Researcher: The binder covers a stretch of beta sheet and neighbouring loops on bacterial large ribosomal subunit protein uL18, where exposed aromatic rings lie among basic and polar side chains.

The target is: MMAKESRNKKRTRRHGRVRKKVSGTAERPRLNVFRSLNQIYAQVIDDERGHTITTVSTLEQAIQSKLKGLNKTEQAALVGQELAKKAKKEGIKVVVFDRGGFRYHGRIKALAEAAREAGLEF

The starting minibinder, 69 residues long, is: DEEIERVIDRVNEEAMEFIKKQGEKGIVRYTKYIYIKKDGKLLRLKQELEFRNGKPYDPYLRVEELEEQ

In silico complex, binder last:
Amino acid sequence: MMAKESRNKKRTRRHGRVRKKVSGTAERPRLNVFRSLNQIYAQVIDDERGHTITTVSTLEQAIQSKLKGLNKTEQAALVGQELAKKAKKEGIKVVVFDRGGFRYHGRIKALAEAAREAGLEF
Amino acid sequence: DEEIERVIDRVNEEAMEFIKKQGEKGIVRYTKYIYIKKDGKLLRLKQELEFRNGKPYDPYLRVEELEEQ
Repeated sequence: MMAKESRNKKRTRRHGRVRKKVSGTAERPRLNVFRSLNQIYAQVIDDERGHTITTVSTLEQAIQSKLKGLNKTEQAALVGQELAKKAKKEGIKVVVFDRGGFRYHGRIKALAEAAREAGLEF
Repeated sequence: DEEIERVIDRVNEEAMEFIKKQGEKGIVRYTKYIYIKKDGKLLRLKQELEFRNGKPYDPYLRVEELEEQ
């Protein structure tokens, strides 16, 4: 009952089950995304071998000049486009998209849609 | 919810700064608890992050609603 001083917390976890497991293979690797306040990262991962095949992020020097003047959503789209280009150079056409617990909107959506438009299938 | 996402983005930025100082090898797990009062309710966010070789890997977000008083 009352208990302002002593409260039982009994909540079942909700988001611990949102993403049980998205797993990639060498033939269909996992496109994983990670977002922070100022940066966005995308990786193509072969979970069978436990390594990242390729990655693009807003911290890479190779794309920093292209980021100038872009807002964060436009930067995310550029990351998606560049990731698709790198993935194609590695012979990868089809991926499994893993939004990493982030909602599919804003920067995450922009990255994914740009990657699709640049030719990745998922 | 936009304010929750902004908090998570800051926590993720802090975690990346921490991992950068630790070097790139190995597996590091980073956990942060954040309490937010929203619409008269107290929420606890548990952000769990795993980094492998300096890169983010398979992060989890858990949101728990604590009972109102």

How do they meet?

Modeller: Every structure and effect here comes from computational prediction, not measurement. The binder's first helix lies along target residues F34 to N38, while its loop around P56 reaches target Q43 and I45.

Researcher: What would you expect P56H + Y57I + D58S to do to binding?

Modeller: Weaken it greatly, the prediction says. In the starting loop, P56 rests on target F34 and Y41 and makes a backbone hydrogen bond to Q43, Y57 meets target I45, and D58 pairs with target R19. The variant cannot be placed reliably, and no single substitution can be blamed.

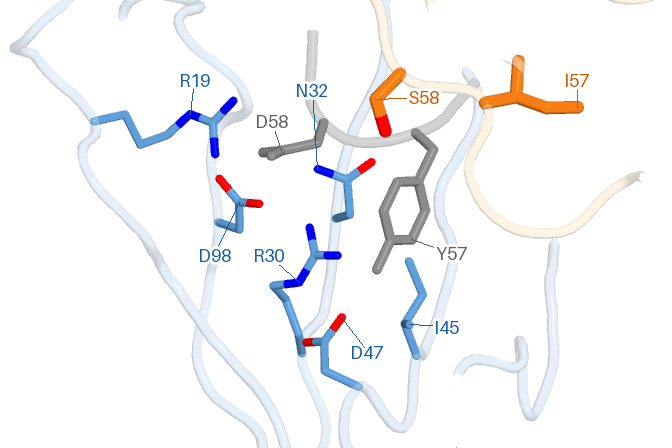
D58S and Y57I are overlaid on the earlier pose near target R19 and I45, with old side chains gray, new ones orange and target residues blue. Throughout, dashed lines are the polar contacts of just the one model drawn; the text follows the consensus of the predictions, so the two can differ.

Researcher: Would E13L + K55Y + R62D strengthen the grip?

Modeller: No, the predicted grip is far weaker, with no dependable pose. Binder E13, on the helix, hydrogen-bonds to target S36 and N38 and the backbone of L37 and N38. Leucine's side chain cannot, which may outweigh any relief from removing binder R62's positive charge beside target R13.

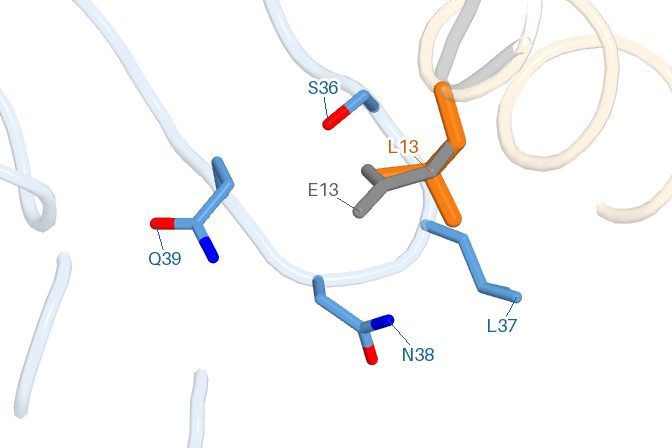
E13L is overlaid on the earlier pose beside target S36, L37 and N38.

Researcher: After L61Y, does it bind more or less avidly?

Modeller: Apparently neither; predicted binding is about the same. L61, on the binder's third strand, has no steady contact. Tyrosine reaches target G101 and F102 and hydrogen-bonds to G101's backbone, without evident benefit. The start remains the best design so far.

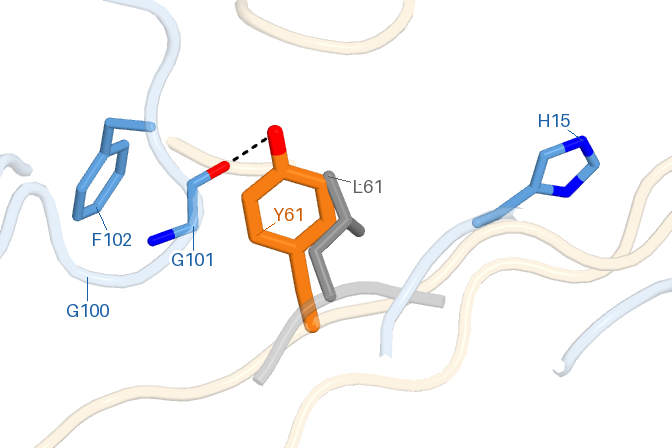
L61Y is shown with target G101 and F102.

Researcher: With R52W + K55L + L61Q, is binding tightened or loosened?

Modeller: Tightened, as modelled, and all three carry forward. On the second strand, W52 lies against target G50, where arginine had no steady contact. In the loop, K55 only grazed target T55, whereas L55 settles against both Q43 and T55. Q61 brushes target F102. Added nonpolar packing may explain the gain, though the pose also shifts, taking binder P56 off target Y41.

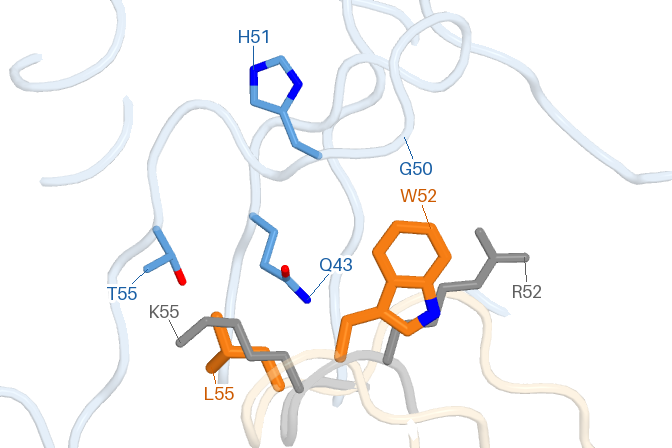
K55L and R52W are shown with target Q43, G50 and T55.

Researcher: What should I expect from E5D + E13K + R62E on that design?

Modeller: Much weaker predicted binding, and no reliable placement. Binder E5, on the helix, forms salt bridges with target R35 and R103 and a hydrogen bond with H105; the shorter aspartate may not reach. The other substitutions reverse charges beside target N38 and R13.

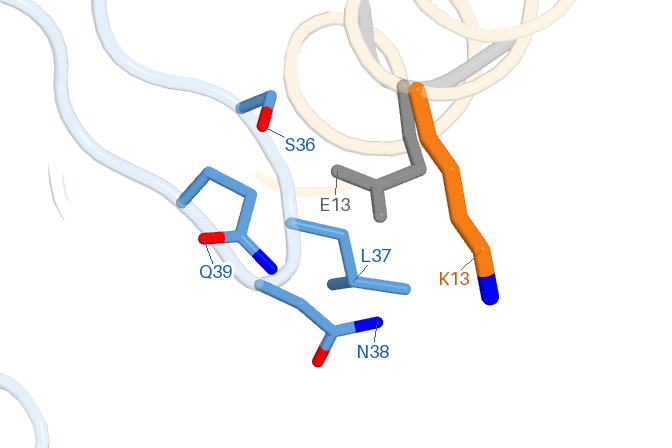
E13K is overlaid on the earlier pose near target S36 and N38.

Researcher: Would D9W + P56F + R62Q improve the hold?

Modeller: No, the computed hold is far weaker and the pose uncertain. Binder D9, on the helix, bridges to target R35 and R107, so tryptophan probably brings bulk where negative charge is needed. Binder P56, on target F34, and R62, on target R13, change too and may contribute.

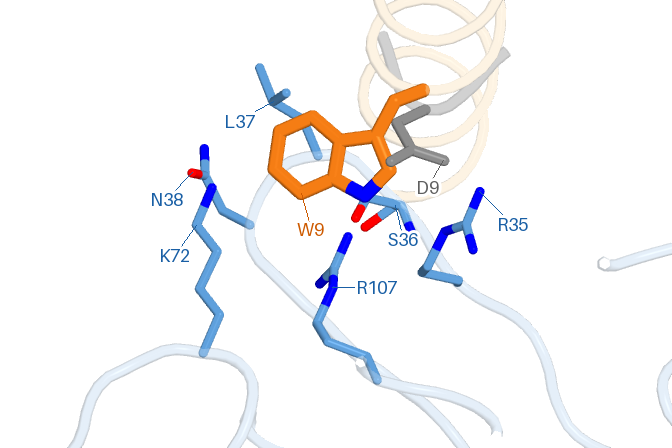
D9W is overlaid on the earlier pose near target R35 and R107.

Researcher: Is binding more or less avid after M16F + Y57L + R62T?

Modeller: Far less avid in the prediction, with no trustworthy pose. Binder M16, on the helix, nestles against target F34 and Y41, where a rigid ring may fit poorly. Binder Y57 now hydrogen-bonds to target D47, which leucine's side chain cannot do.

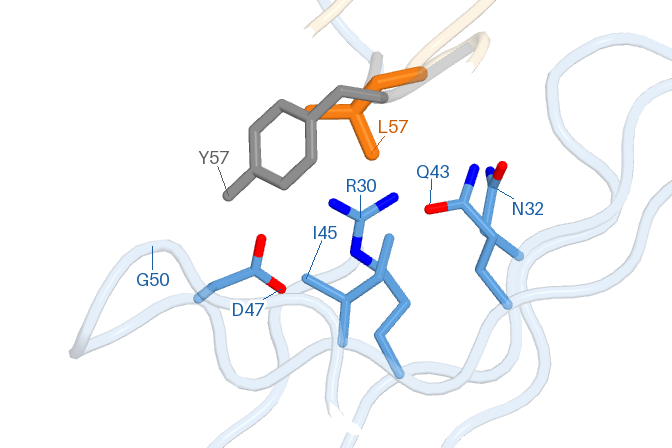
Y57L is shown with target R30, I45 and D47.

Researcher: Does Q61Y tighten or loosen binding?

Modeller: Seemingly neither, as modelled, so Q61 stays. The pose shifts, and a glancing contact with target F102 gives way to equally faint ones with target H15, G16, R17 and G101.

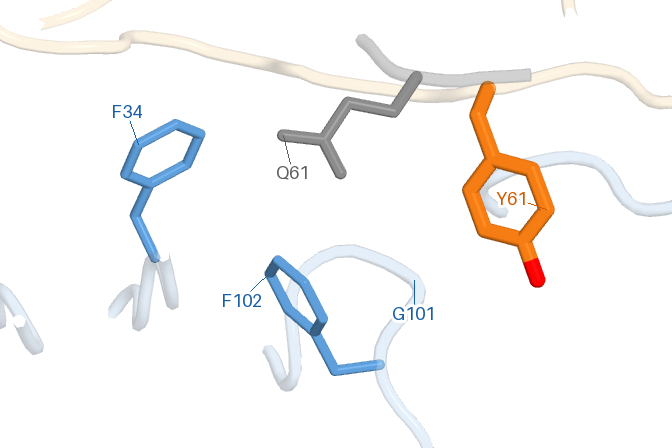
Q61Y is shown with target F34, G101 and F102.

Researcher: What would N12F + K21E + L55R do to binding strength?

Modeller: It is predicted to fall sharply, leaving the pose unresolved. Binder N12, on the helix, sits against target F34 and S36 and hydrogen-bonds to R35's backbone. Phenylalanine cannot supply that bond, and arginine may disturb binder L55's packing. Binder K21 has no steady contact to lose.

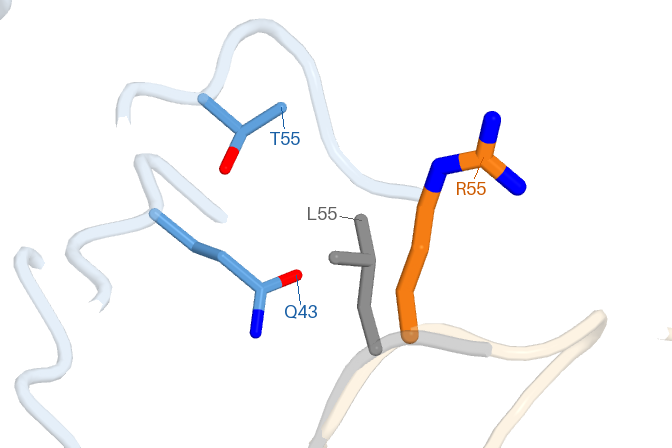
L55R is overlaid on the earlier pose beside target Q43 and T55.

Researcher: Would V11A strengthen the grip?

Modeller: Yes, predicted binding strengthens, making this the best design so far. Neither side chain at this helix position steadily touches the target. The pose shifts and binder D58 gains a salt bridge with target K21, so the benefit may be indirect.

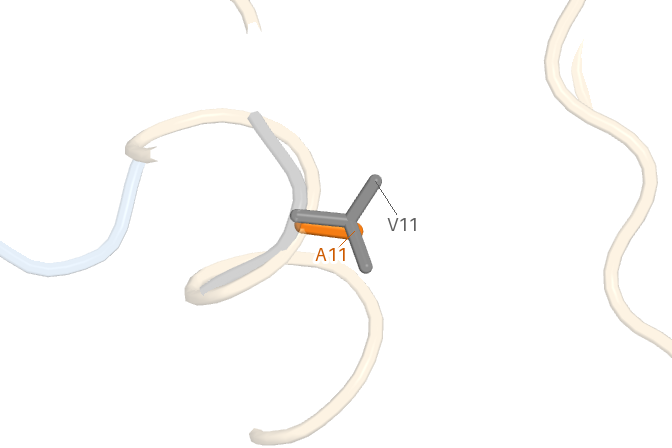
V11A is shown with no target residue close enough to draw.

Researcher: After D1F + D9E + R62P, is binding more or less avid?

Modeller: Much less avid, by the prediction. The pose shifts, yet E9 keeps aspartate's contacts, and F1 loses only a faint touch on target R103. Contacts do not explain the drop. Proline might distort the binder's third strand, but this trial does not isolate it.

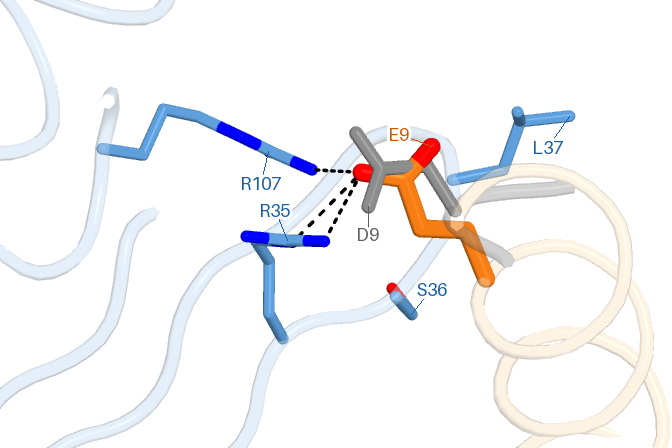
D9E is shown with target R35, L37 and R107.

Researcher: Is binding tightened or loosened with N12Y?

Modeller: Greatly loosened, as computed, with no credible pose. The large ring probably cannot fit against target F34 and S36 while reproducing asparagine's hydrogen bond to the R35 backbone.

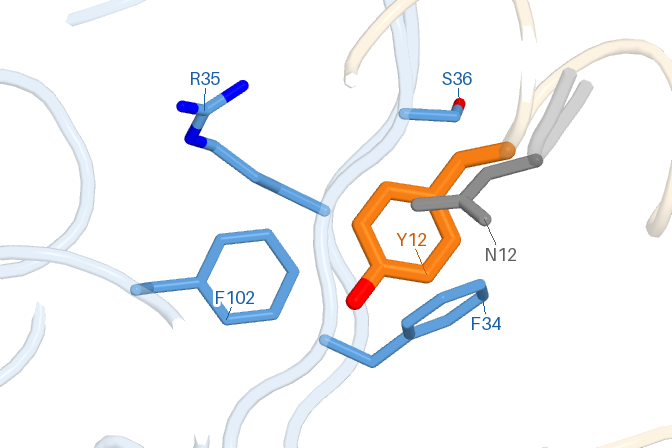
N12Y is shown with target F34, R35 and S36.

Researcher: What do you expect of Y35F?

Modeller: Probably nothing; predicted binding hardly moves, so it is not adopted. Neither ring, on the binder's first strand, steadily contacts the target, although the pose shifts and binder D58 loses its packing against target K21.

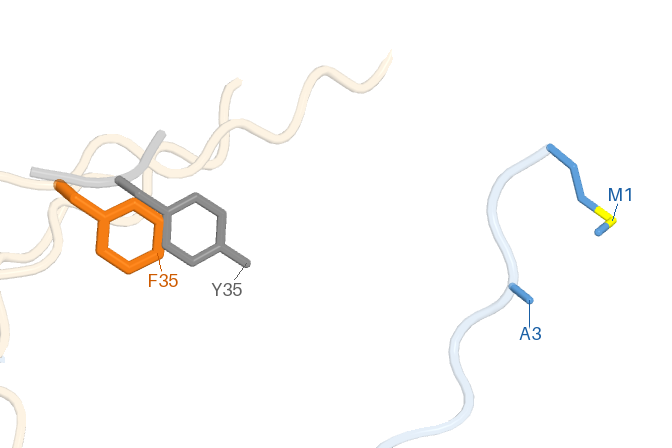
Y35F is shown with target M1 and A3.

Researcher: Would N12L give a stronger grip?

Modeller: No, a far weaker one is predicted, without a reliable pose. Leucine is close to asparagine in size, which suggests that the polar amide, bonding to the target R35 backbone, matters beyond simple fit.

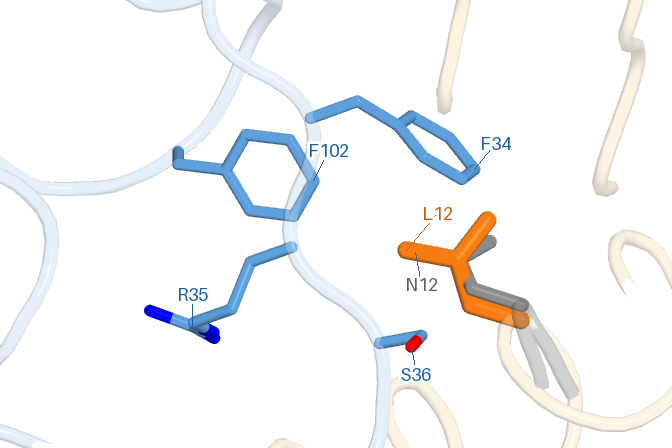
N12L is overlaid on the earlier pose near target F34, R35 and S36.

Researcher: With M16F + D58W + L66Q, does it bind more or less avidly?

Modeller: Less avidly, the modelling suggests. F16 keeps target Y41 but loses F34. W58 trades the salt bridge to target K21 for packing across K21, R30 and D47, and Q66 loses a slight touch on target S6. In the shifted pose, binder E5 and E13 also lose hydrogen bonds to target H105 and N38, respectively. The new contacts apparently do not compensate.

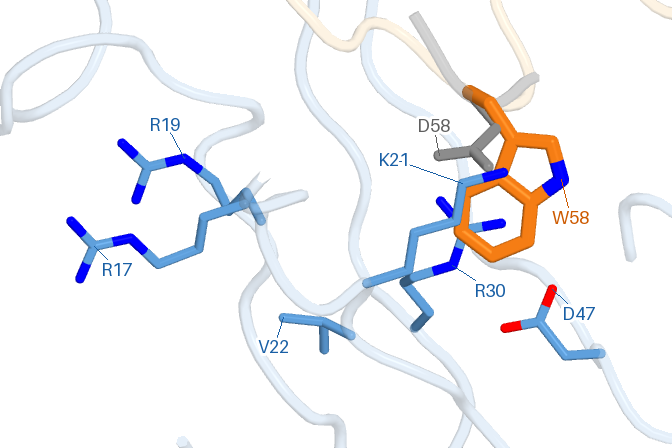
D58W is shown with target K21, R30 and D47.

Researcher: Does Y35F + E48R + E67Q tighten or loosen binding?

Modeller: It tightens predicted binding and becomes the best design so far. These positions, on two strands and the binder's tail, have no steady target contact before or after. The pose shifts and binder Y57 loses a backbone hydrogen bond to target R30, so the contacts leave the gain unexplained.

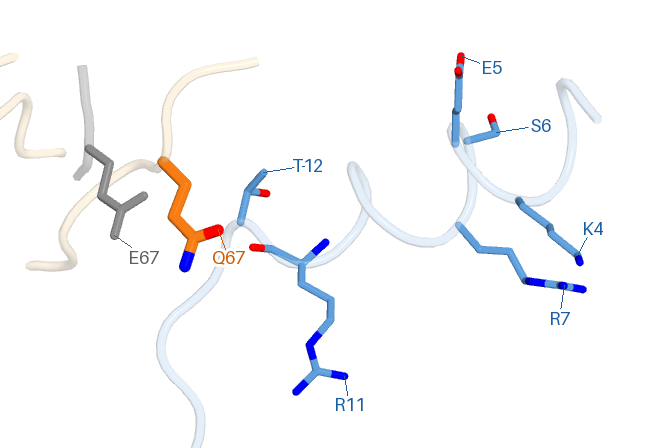
E67Q is shown with target S6, R7 and R11.

Researcher: What would you expect from D9L + E13V + D58Y?

Modeller: Far weaker predicted binding, with no settled pose. Binder D58 by now only skims target K21. Likelier causes are the loss of D9's salt bridges to target R35 and R107 and of E13's hydrogen bonds to the target's S36 to N38 loop.

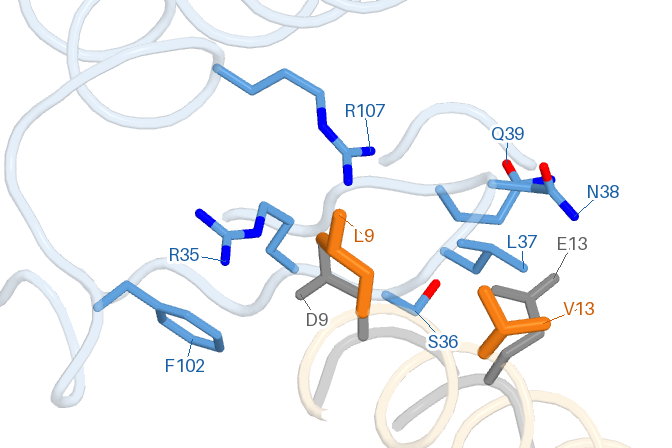
D9L and E13V are overlaid on the earlier pose near target R35, N38 and R107.

Researcher: Would N12L + K32F + E64R strengthen the hold?

Modeller: No, the modelled hold is much weaker and placement is uncertain. Binder strand residues K32 and E64 have no steady target contact, and N12L's earlier result alone suggests it could account for this.

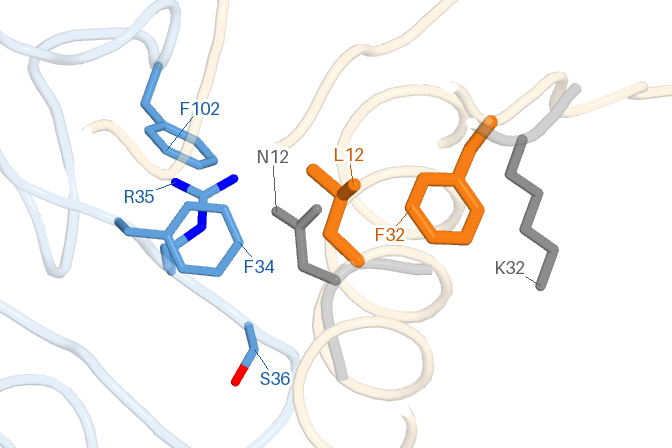
N12L and K32F are overlaid on the earlier pose, with target F34, R35 and S36.

Researcher: After N12M + E13D + L49F, is binding more or less avid?

Modeller: Far less avid, as predicted, and no pose is dependable. Methionine lacks N12's amide, aspartate shortens E13's reach, and phenylalanine may crowd target F34 where L49, on the binder's second strand, rests. Their effects cannot be separated.

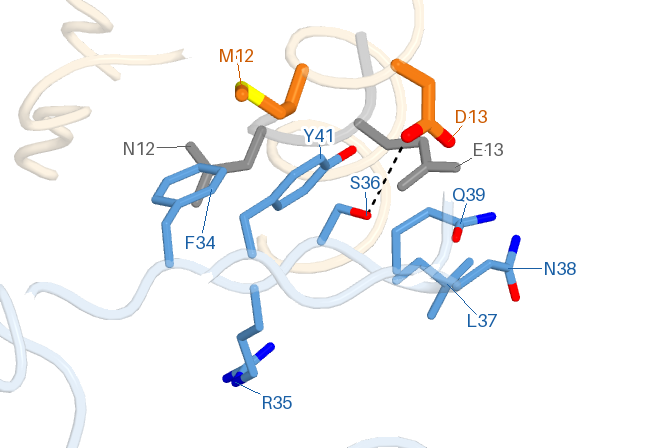
E13D and N12M are shown with target F34, S36 and N38.

Researcher: Which design is best overall?

Modeller: The one carrying V11A + Y35F + E48R + R52W + K55L + L61Q + E67Q. It is predicted to bind far better than the start, with a confidently modelled interface.

Its sequence is: DEEIERVIDRANEEAMEFIKKQGEKGIVRYTKYIFIKKDGKLLRLKQRLEFWNGLPYDPYQRVEELQEQ

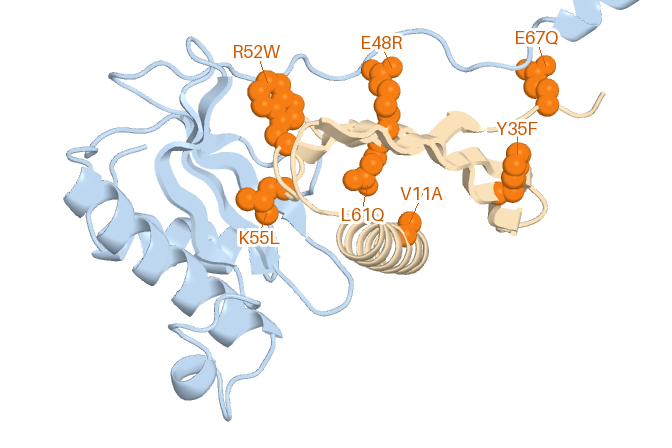
The final complex shows the target in pale blue and the binder in pale orange, with side chains that differ from the start as orange spheres.

Researcher: What does this target want from a binder?

Modeller: The predictions favor a helix with acidic E5 and D9 facing target R35, R103 and R107, and with N12 and E13 hydrogen-bonding along target R35 to N38. Evidence is clearest for asparagine at 12, since the others change only in combinations. Nonpolar binder residues M16, L49, P56 and P59 surround target F34, and Y57 offers a ring to target I45 and a hydrogen bond to D47. Binder W52 and L55 extend the packing to target G50, Q43 and T55.

The predictions disfavor aromatic or nonpolar replacements for N12, and combinations that strip the helix's acids, enlarge the residues around target F34, or put proline in the third strand. Extra contacts from binder position 61 bring no clear gain, whereas some substitutions without direct contact, such as V11A, do.